# Side chain by side chain: a nanobody against an HdeA/HdeB family protein

The target is an HdeA/HdeB family protein.

Target sequence: MRALMMGLIGLGLTSGMAAAQGMDPANCAQSAKVVMEAVQARKDGIPQARTERELRRVLDRNAGQQLAEWIYSLPADELTPEVGRSWKAQCEGQ

Starting nanobody, numbered sequentially rather than by an antibody scheme: QVQLVESGGGLVQAGGSLRLSCAASGFISLLLLMAWFRRAPGKEREFVAAIGLIFGNTFYTDSVKGRFTISRDHAKNTVSLQMNSLRPEDTAVYYCAAARLFDFEPEGFNYWGQGTRVTVSA

In silico complex, binder last:
């Protein structure tokens, strides 16, 4: 029986591909928790720039920036657990 | 406010192609998802395709998979729908829609364009 060796070639990623590499689809439930922590930070009055800095540290730089912009742009009455569920649903659709 | 403006509709023979475009303007930072819906005469709006605005992941209804491609141009805040291998059954008014939260049902979309007509002749 011939064993096929499949070499995994590491891909050099562009900014868009780096964002996908920084967000592992298998970890969508975990990143949804991070999203809800950011929602709580906004509810607690933390400025967007501070929340963005933490998101960029925990996640990909581009994803963290876009997440902060989205969360801080939402109407205040939509800062509910549905934010995390929406994030998880989009993430899983990769 | 968010405004959505569609373009690219028209008349085409079966087997042909069309490209629809949707330009989004206004306060777009709150958007998570952009989508295309369609309404055929005498029918309700149905989901066609969607694209997530953070990761660019795409979603399609089964009847268009392999024929339609949704894409986004970040620089122009434009979402496009490339429609290939068109069939008479694709005849409809196509609507661009945008949502703050994830959904595939029309009721979950907060902003709508006025629609562009696509007619596919036999």
């Amino acid at each position: 029986m011939r064993a096929l060796m499949m070499g995994l070639i590491g891909l050099g990623l562009t900014s868009g591909m780096a964002a996908a590499q920084g967000m592992d689809p298998a970890n969508c439930a975990q990143s949804a928790k991070v999203v809800m922590e950011a929602v709580q930070a906004r509810k607690d009055g933390i400025p967007q720039a501070r929340t963005e800095r933490e998101l960029r540290r925990v996640l990909d730089r581009n994803a963290g920036q876009q997440l902060a912009e989205w969360i801080y742009s939402l109407p205040a009455d939509e800062l509910t657990p549905e934010v995390g569920r929406s994030w998880k649903a989009q993430c899983e659709g990769q | 406010q968010v405004q959505l403006v569609e373009s690219g509709g028209g008349l085409v023979q079966a087997g042909g192609s069309l490209r629809l475009s949707c330009a989004a303007s206004g306060f777009i930072s709150l958007l998570l998802l952009m989508a295309w819906f369609r309404r055929a005469p005498g029918k309700e709006r149905e989901f066609v395709a969607a694209i997530g605005l953070i990761f660019g992941n795409t979603f399609y209804t089964d009847s268009v998979k392999g024929r339609f491609t949704i894409s986004r141009d970040h620089a122009k805040n434009t979402v496009s729908l490339q429609m290939n291998s068109l069939r008479p059954e694709d005849t409809a008014v196509y609507y661009c829609a945008a949502a703050r939260l994830f959904d595939f049902e029309p009721e979950g979309f907060n902003y709508w364009g006025q629609g562009t007509r696509v007619t596919v002749s036999a």

All structures here, and all effects on binding, are computed predictions rather than measurements.

## Design 1: L30S

Replacing Leu30 in the binder's CDR1 loop with serine is predicted to stabilize the complex greatly. Both residues make a backbone hydrogen bond to target Trp70 and rest against target Ser73, so the contacts alone do not explain the gain. One possibility is that leucine is too bulky to sit comfortably against this helix, while serine keeps the same interactions in less space. This design becomes the baseline, the running best on which new replacements are made.

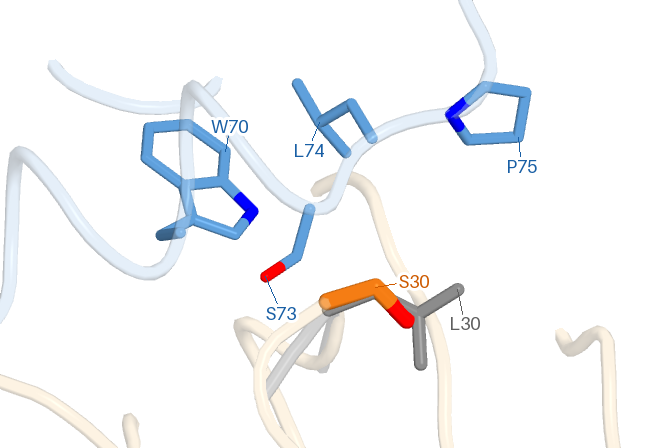
L30S beside target Trp70, Ser73, Leu74 and Pro75, with the old side chain in gray, the new one in orange and target residues in blue. Only one of the repeated predictions is pictured each time, with dashes for its possible hydrogen bonds; the text follows the consensus of the predictions, so the two can differ.

## Design 2: S29I

Next door in CDR1, S29I is predicted to destabilize the complex severely. Binder Ser29 only grazes target Glu69, Trp70 and Ser73, yet with isoleucine the nanobody can no longer be placed reliably on the target. There are therefore no new contacts to interpret, though a greasy side chain that branches close to the backbone may disturb the loop. Ser29 stays.

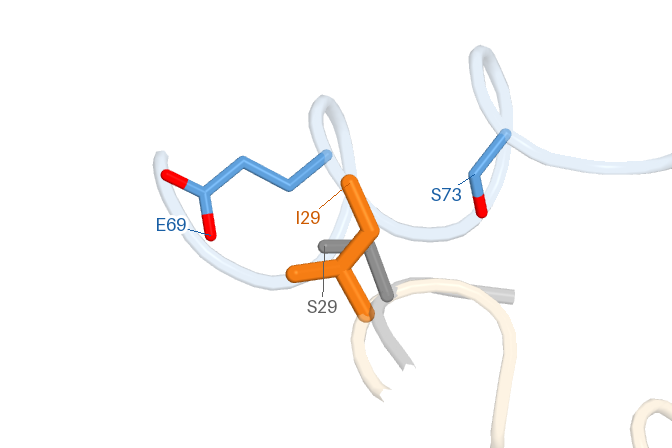
S29I shown with target Glu69 and Ser73.

## Design 3: N57V

Valine in place of Asn57, in CDR2, leaves the predicted stability of the complex about the same. The asparagine hydrogen-bonds to the backbone of target Gln90 and Cys91. Valine has no polar group on its side chain to do this, and leans on target Gln21 instead. Either those hydrogen bonds add little or the new contact makes up for them. The baseline keeps Asn57.

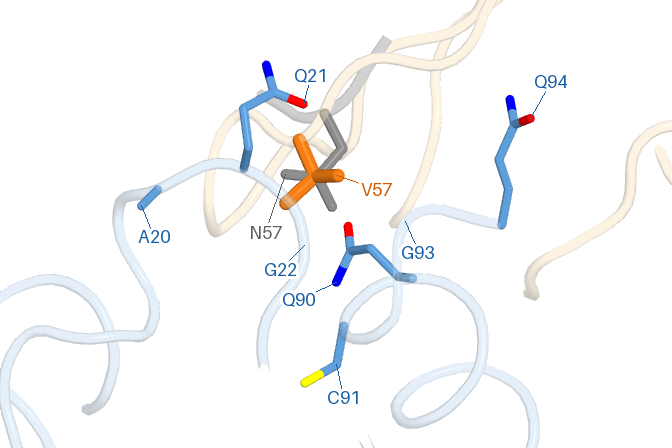
N57V among target residues including Gln21, Gln90 and Cys91.

## Design 4: F59Y

F59Y adds a hydroxyl to an aromatic ring in CDR2 and is predicted to destabilize the complex. Binder Phe59 lies against target Gly93 and Gln94, whereas tyrosine keeps only the Gly93 contact.

The effects spread. Binder Leu32 and Ile54 gain backbone hydrogen bonds to target Gln90, and binder Phe55 reaches target Cys91. Meanwhile, binder Ile54 leaves target Gln66 and Trp70, and binder Asn57 loses its bond to the target's Cys91 backbone. The new hydrogen bonds apparently fail to repay the lost packing, and Phe59 is retained.

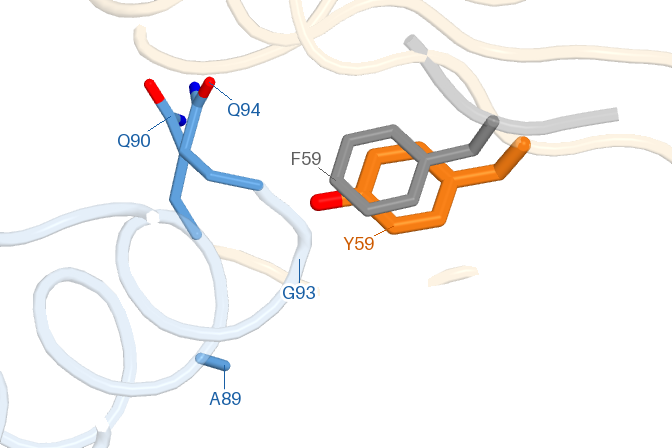
F59Y next to target Ala89, Gln90, Gly93 and Gln94.

## Design 5: S29H

Histidine at binder position 29 is predicted to neither stabilize nor destabilize the complex appreciably. Its ring settles against target Glu69, which serine only brushes. Elsewhere, binder Asn57 gains a hydrogen bond to target Gln90 and loses the one to the target's Cys91 backbone. Since a residue as large as histidine fits, isoleucine's problem here is probably its shape or greasiness more than its size. The replacement is not carried forward.

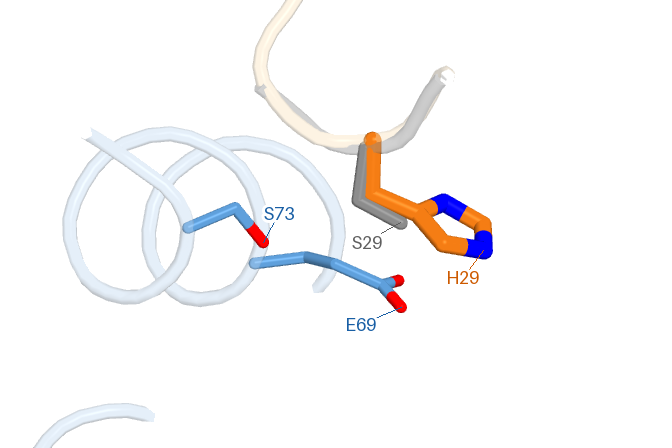
S29H alongside target Glu69 and Ser73.

## Design 6: S30V

With S30V in CDR1, predicted stability is essentially unchanged. Valine preserves the backbone hydrogen bond to target Trp70 and the contact with target Ser73, and also touches target Leu74. Binder Ser29 picks up a hydrogen bond to target Ser73, while binder Asn57 loses its bond to target Cys91.

Polar serine and nonpolar valine do about equally well, and the longer leucine does much worse. This suggests that compactness matters more than polarity here. Ser30 remains in the baseline.

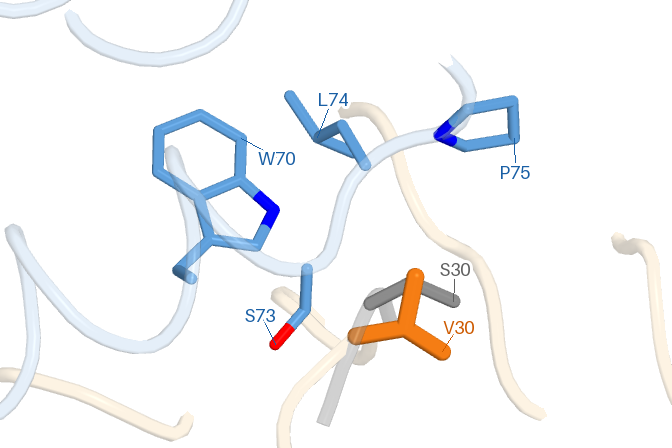
S30V with target Trp70, Ser73, Leu74 and Pro75.

## Design 7: R100K

R100K exchanges one positive residue for another in CDR3, and the prediction is a strongly destabilized complex. Binder Arg100 makes a backbone hydrogen bond to target Trp70, forms a salt bridge with target Glu78, and lies along target Leu74, Pro75 and Glu78. Lysine keeps the hydrogen bond, the salt bridge and the Leu74 contact, but loses the packing against Pro75 and Glu78. The bond from binder Asn57 to target Cys91 also goes.

Charge alone thus seems insufficient. Arginine's broad, flat guanidinium group probably helps cover this patch in a way that lysine's narrow tip cannot. Arg100 stays.

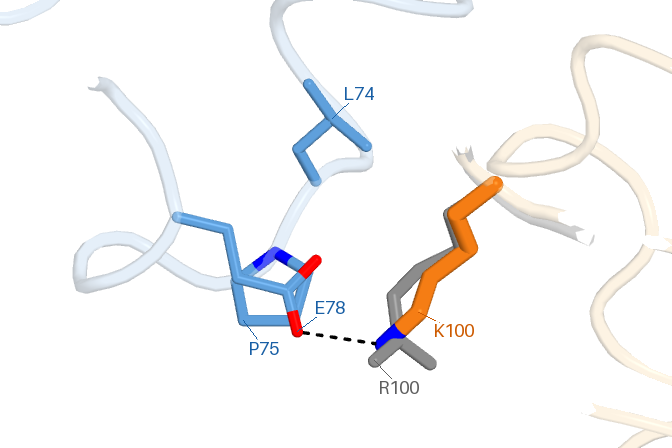
R100K facing target Leu74, Pro75 and Glu78.

## Design 8: L32G

Removing a CDR1 side chain with L32G is predicted to destabilize the complex sharply. Binder Leu32 spans target Trp70, Ser86 and Gln90, linking two helical stretches. The glycine variant yields no trustworthy binding arrangement. Glycine would leave a cavity and make the loop more flexible, and either could account for the loss. The baseline keeps Leu32.

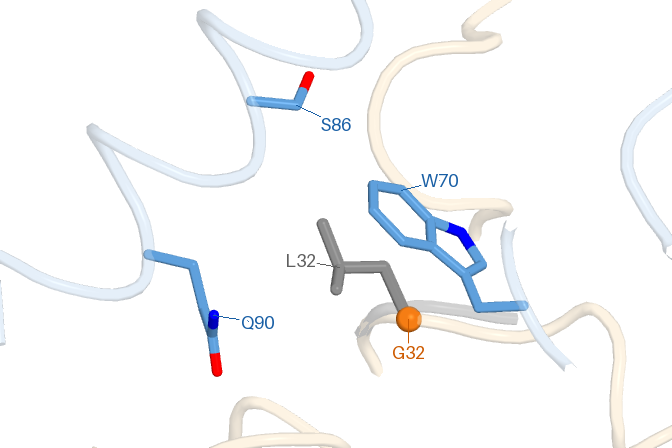
L32G, with the variant laid onto the earlier design's pose, near target Trp70, Ser86 and Gln90.

## Design 9: F102L

Leucine in place of Phe102, in CDR3, is predicted to destabilize the complex. The phenylalanine makes a backbone hydrogen bond to target Ser86 and covers Ser86, Ala89 and Gln90 along one face of a target helix. Leucine retains all of this except the Gln90 contact. Binder Leu101 gains a contact with target Glu82, and binder Asn57 loses its bond to target Cys91. The smaller side chain likely covers too little of the helix, and Phe102 is kept.

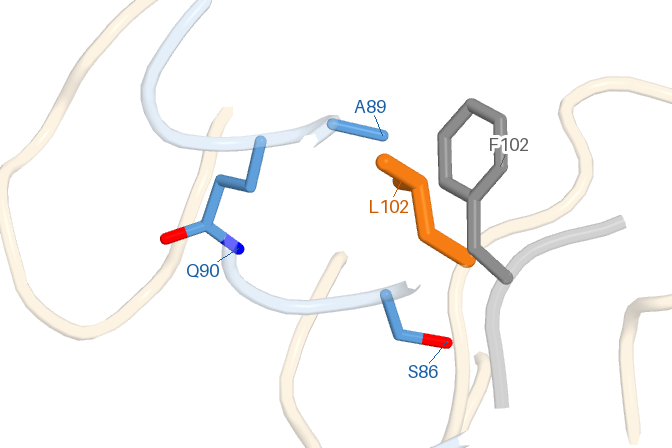
F102L against target Ser86, Ala89 and Gln90.

## Design 10: G52Q

G52Q introduces a side chain in CDR2, and the complex is predicted to be destabilized. Binder Gly52 hardly reaches target Gln90, while glutamine hydrogen-bonds to it. At the same time, binder Asn57 loses its bonds to the backbone of both target Gln90 and Cys91. N57V gives up those bonds without an evident penalty, so crowding or a change in loop shape may be the larger cost. Gly52 stays.

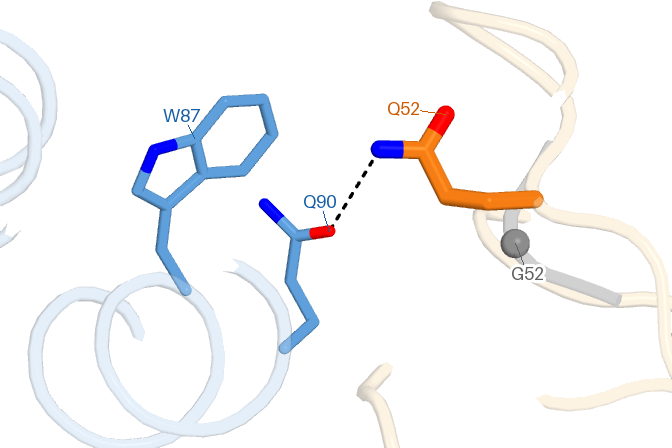
G52Q near target Trp87 and Gln90.

## Design 11: I54V

Trimming one carbon from a CDR2 side chain with I54V is predicted to destabilize the complex greatly. Binder Ile54 nestles against target Gln66, Trp70 and Trp87. Valine still meets Gln66 and Trp87 but falls short of Trp70. Tryptophan rings offer broad nonpolar surfaces, and the size of the loss suggests that reaching both is important. Ile54 is retained.

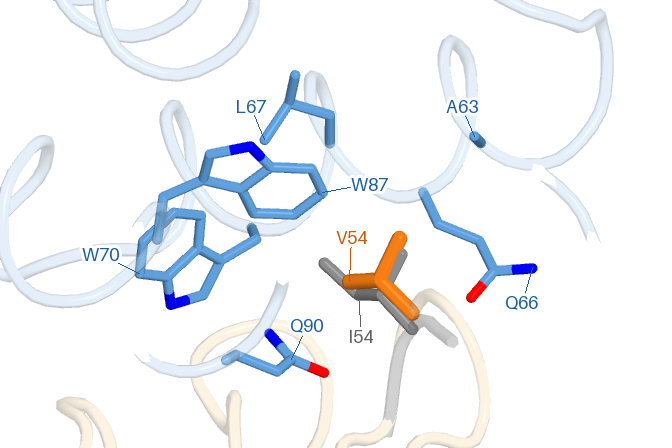
I54V amid target residues including Gln66, Trp70 and Trp87.

## Design 12: L53T

L53T, also in CDR2, is predicted to stabilize the complex. Leucine and threonine both merely skim target Gln66, and the only other change is that binder Asn57 loses its bond to target Cys91. The contacts therefore offer no explanation. A smaller, more polar residue may suit a position that the target scarcely covers, or it may support the loop carrying binder Ile54. The baseline is now L30S/L53T.

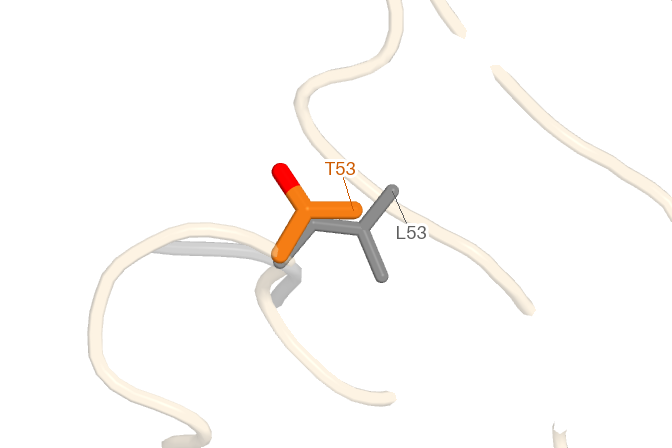
L53T, with no target residue close enough to be drawn.

## Design 13: L32I

Swapping binder Leu32 for its isomer isoleucine is predicted to destabilize the complex by a wide margin. In the current baseline, leucine touches target Trp70, Ser86, Trp87 and Gln90, of which isoleucine keeps only Trp70 and Gln90. Binder Ile54 also loses target Trp70, although binder Leu101 gains target Glu82.

The isomers have much the same size and greasiness, which points to shape as the cause. Moving the branch toward the backbone seems to spoil the fit around both target tryptophans. Leu32 stays.

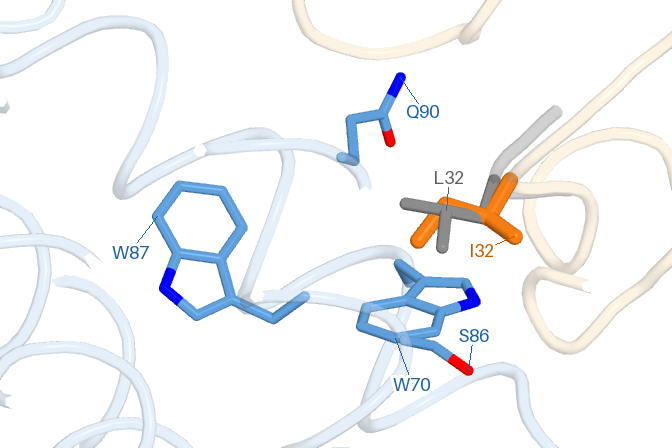
L32I with target Trp70, Ser86, Trp87 and Gln90.

## Design 14: F102R

A large destabilization is predicted for F102R in CDR3. Arginine keeps the backbone hydrogen bond to target Ser86 and the packing on target Ser86 and Ala89. It leaves target Gln90, however, and extends to target Gln94, touching it and hydrogen-bonding to its backbone. The nanobody shifts on the target, and binder Phe59 also loses contact with target Gln90. A long, charged side chain appears to be a poor substitute for a ring on this helix, and the baseline is unchanged.

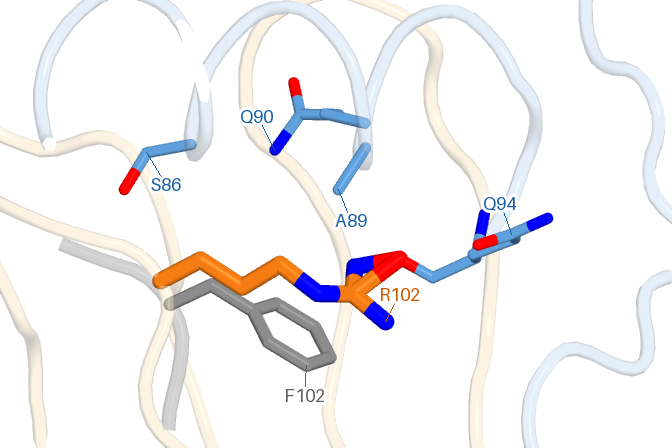
F102R, with the old binder laid onto the new pose, beside target Ser86, Ala89, Gln90 and Gln94.

## Design 15: I54T

Threonine at binder position 54 is predicted to destabilize the complex strongly. In this baseline, isoleucine contacts target Gln66, Leu67, Trp70 and Trp87, whereas threonine touches just target Ala63 and Trp87. Like valine, it is shorter and misses Trp70, and it also brings a hydroxyl into largely nonpolar surroundings. Both results suggest that the site needs isoleucine's reach, and Ile54 remains.

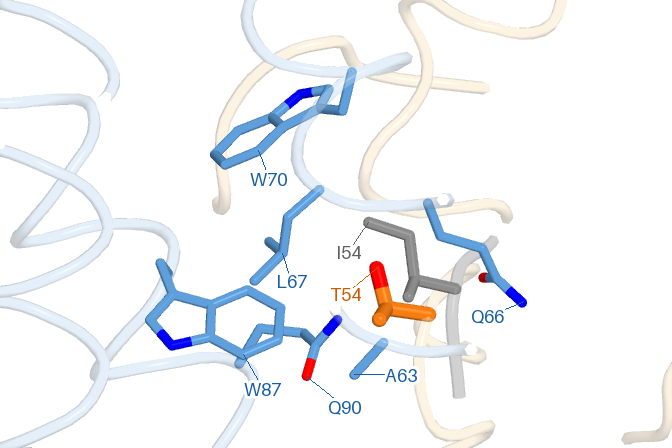
I54T among target Ala63, Gln66, Leu67, Trp70, Trp87 and Gln90.

## Design 16: F55L

Exchanging CDR2's Phe55 for leucine is predicted to stabilize the complex. Phenylalanine sits against target Met17, Ala63 and Trp87. Leucine holds on to Trp87 but trades the other partners for target Pro25 and Cys91. These form a nonpolar patch that a smaller, branched side chain may fit more snugly than a rigid ring does. The replacement is carried forward, making the baseline L30S/L53T/F55L.

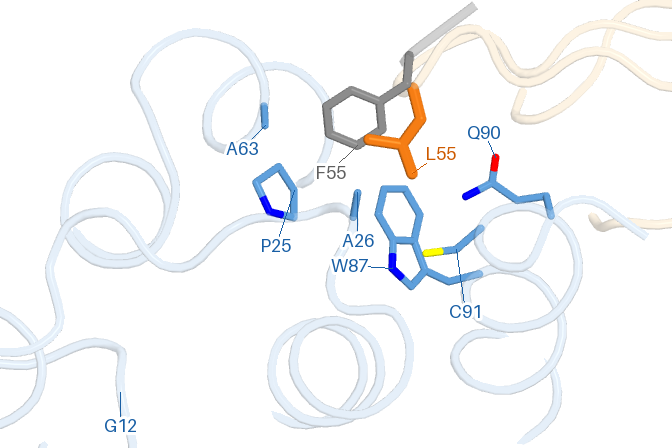
F55L with target residues including Pro25, Ala63, Trp87 and Cys91.

## Design 17: F102Q

With glutamine at binder position 102, the complex is predicted to be destabilized. Glutamine preserves the backbone hydrogen bond to target Ser86 and the packing on target Ser86, Ala89 and Gln90. It adds a hydrogen bond to Gln90 but loses the contact that phenylalanine makes with target Gln94 in this baseline. Binder Leu32 slips off target Trp87, while binder Ile54 and Leu101 gain target Ala63 and Glu82, respectively.

Nonpolar, charged and neutral polar replacements all fall short here, which suggests that the broad aromatic face is what counts. Phe102 stays.

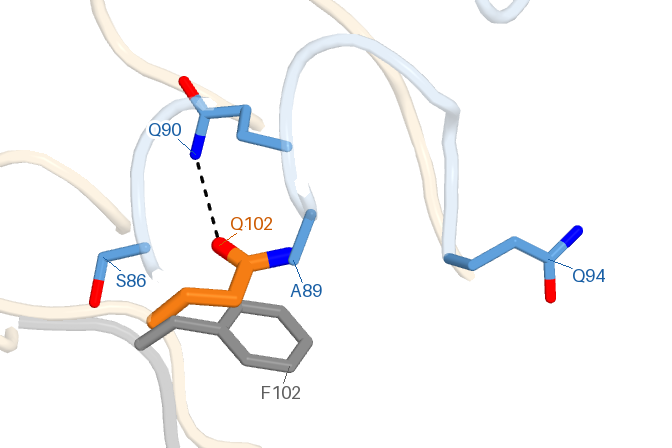
F102Q against target Ser86, Ala89, Gln90 and Gln94.

## Design 18: F27H

F27H, in CDR1, is predicted to leave the complex about as stable as before. Binder Phe27 rests on target Ser73, while histidine makes no consistent contact with the target. That interaction therefore seems to contribute little. With no gain from the replacement, the baseline keeps Phe27.

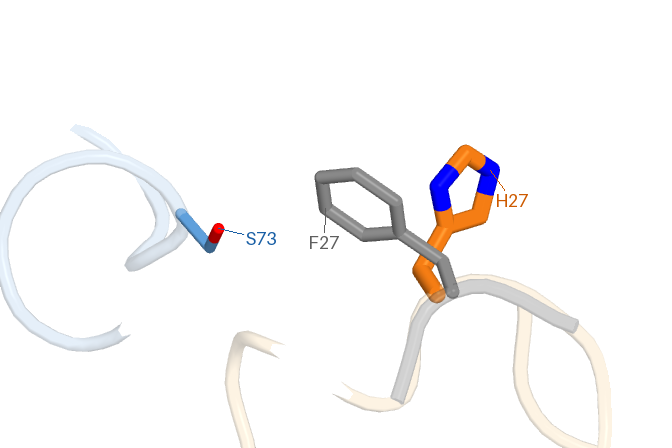
F27H near target Ser73.

## What this target wants from a binder

The best design overall is L30S/L53T/F55L, which is predicted to form a far more stable complex than the starting nanobody, with a confidently modelled interface.

Final sequence: QVQLVESGGGLVQAGGSLRLSCAASGFISSLLLMAWFRRAPGKEREFVAAIGTILGNTFYTDSVKGRFTISRDHAKNTVSLQMNSLRPEDTAVYYCAAARLFDFEPEGFNYWGQGTRVTVSA

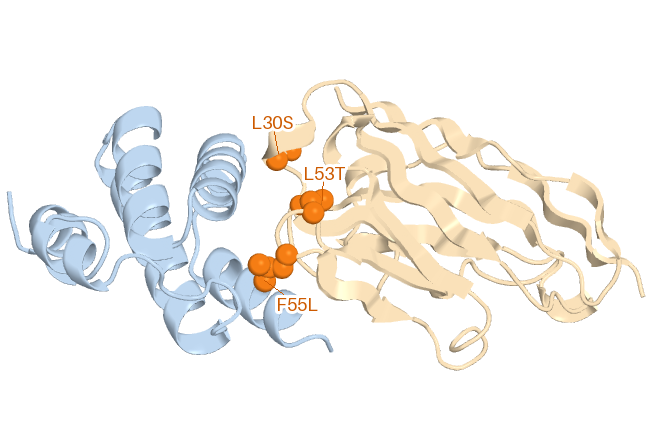
The whole final complex, with the target in pale blue, the binder in pale orange and the side chains that differ from the start as orange spheres.

The predictions favor closely fitted nonpolar side chains around target Trp70 and Trp87, supplied by leucine at binder position 32 and isoleucine at 54. Nearby, binder position 55 does better with leucine than with phenylalanine. In CDR3, they favor Arg100, which combines packing on target Leu74 and Pro75 with a salt bridge to target Glu78, and Phe102, whose ring covers the target helix from Ser86 to Gln90.

Around this core, the binder is predicted to do best with a compact serine or valine at 30, glycine at 52, threonine over leucine at 53 and phenylalanine over tyrosine at 59. It tolerates histidine at 27 or 29 and valine at 57.

The predictions argue against shortening or reshaping the core side chains, even through conservative replacements such as L32I, I54V and R100K, and against isoleucine at binder position 29. They also discourage giving up close packing for an extra hydrogen bond, since this target appears to reward a well-matched shape above all.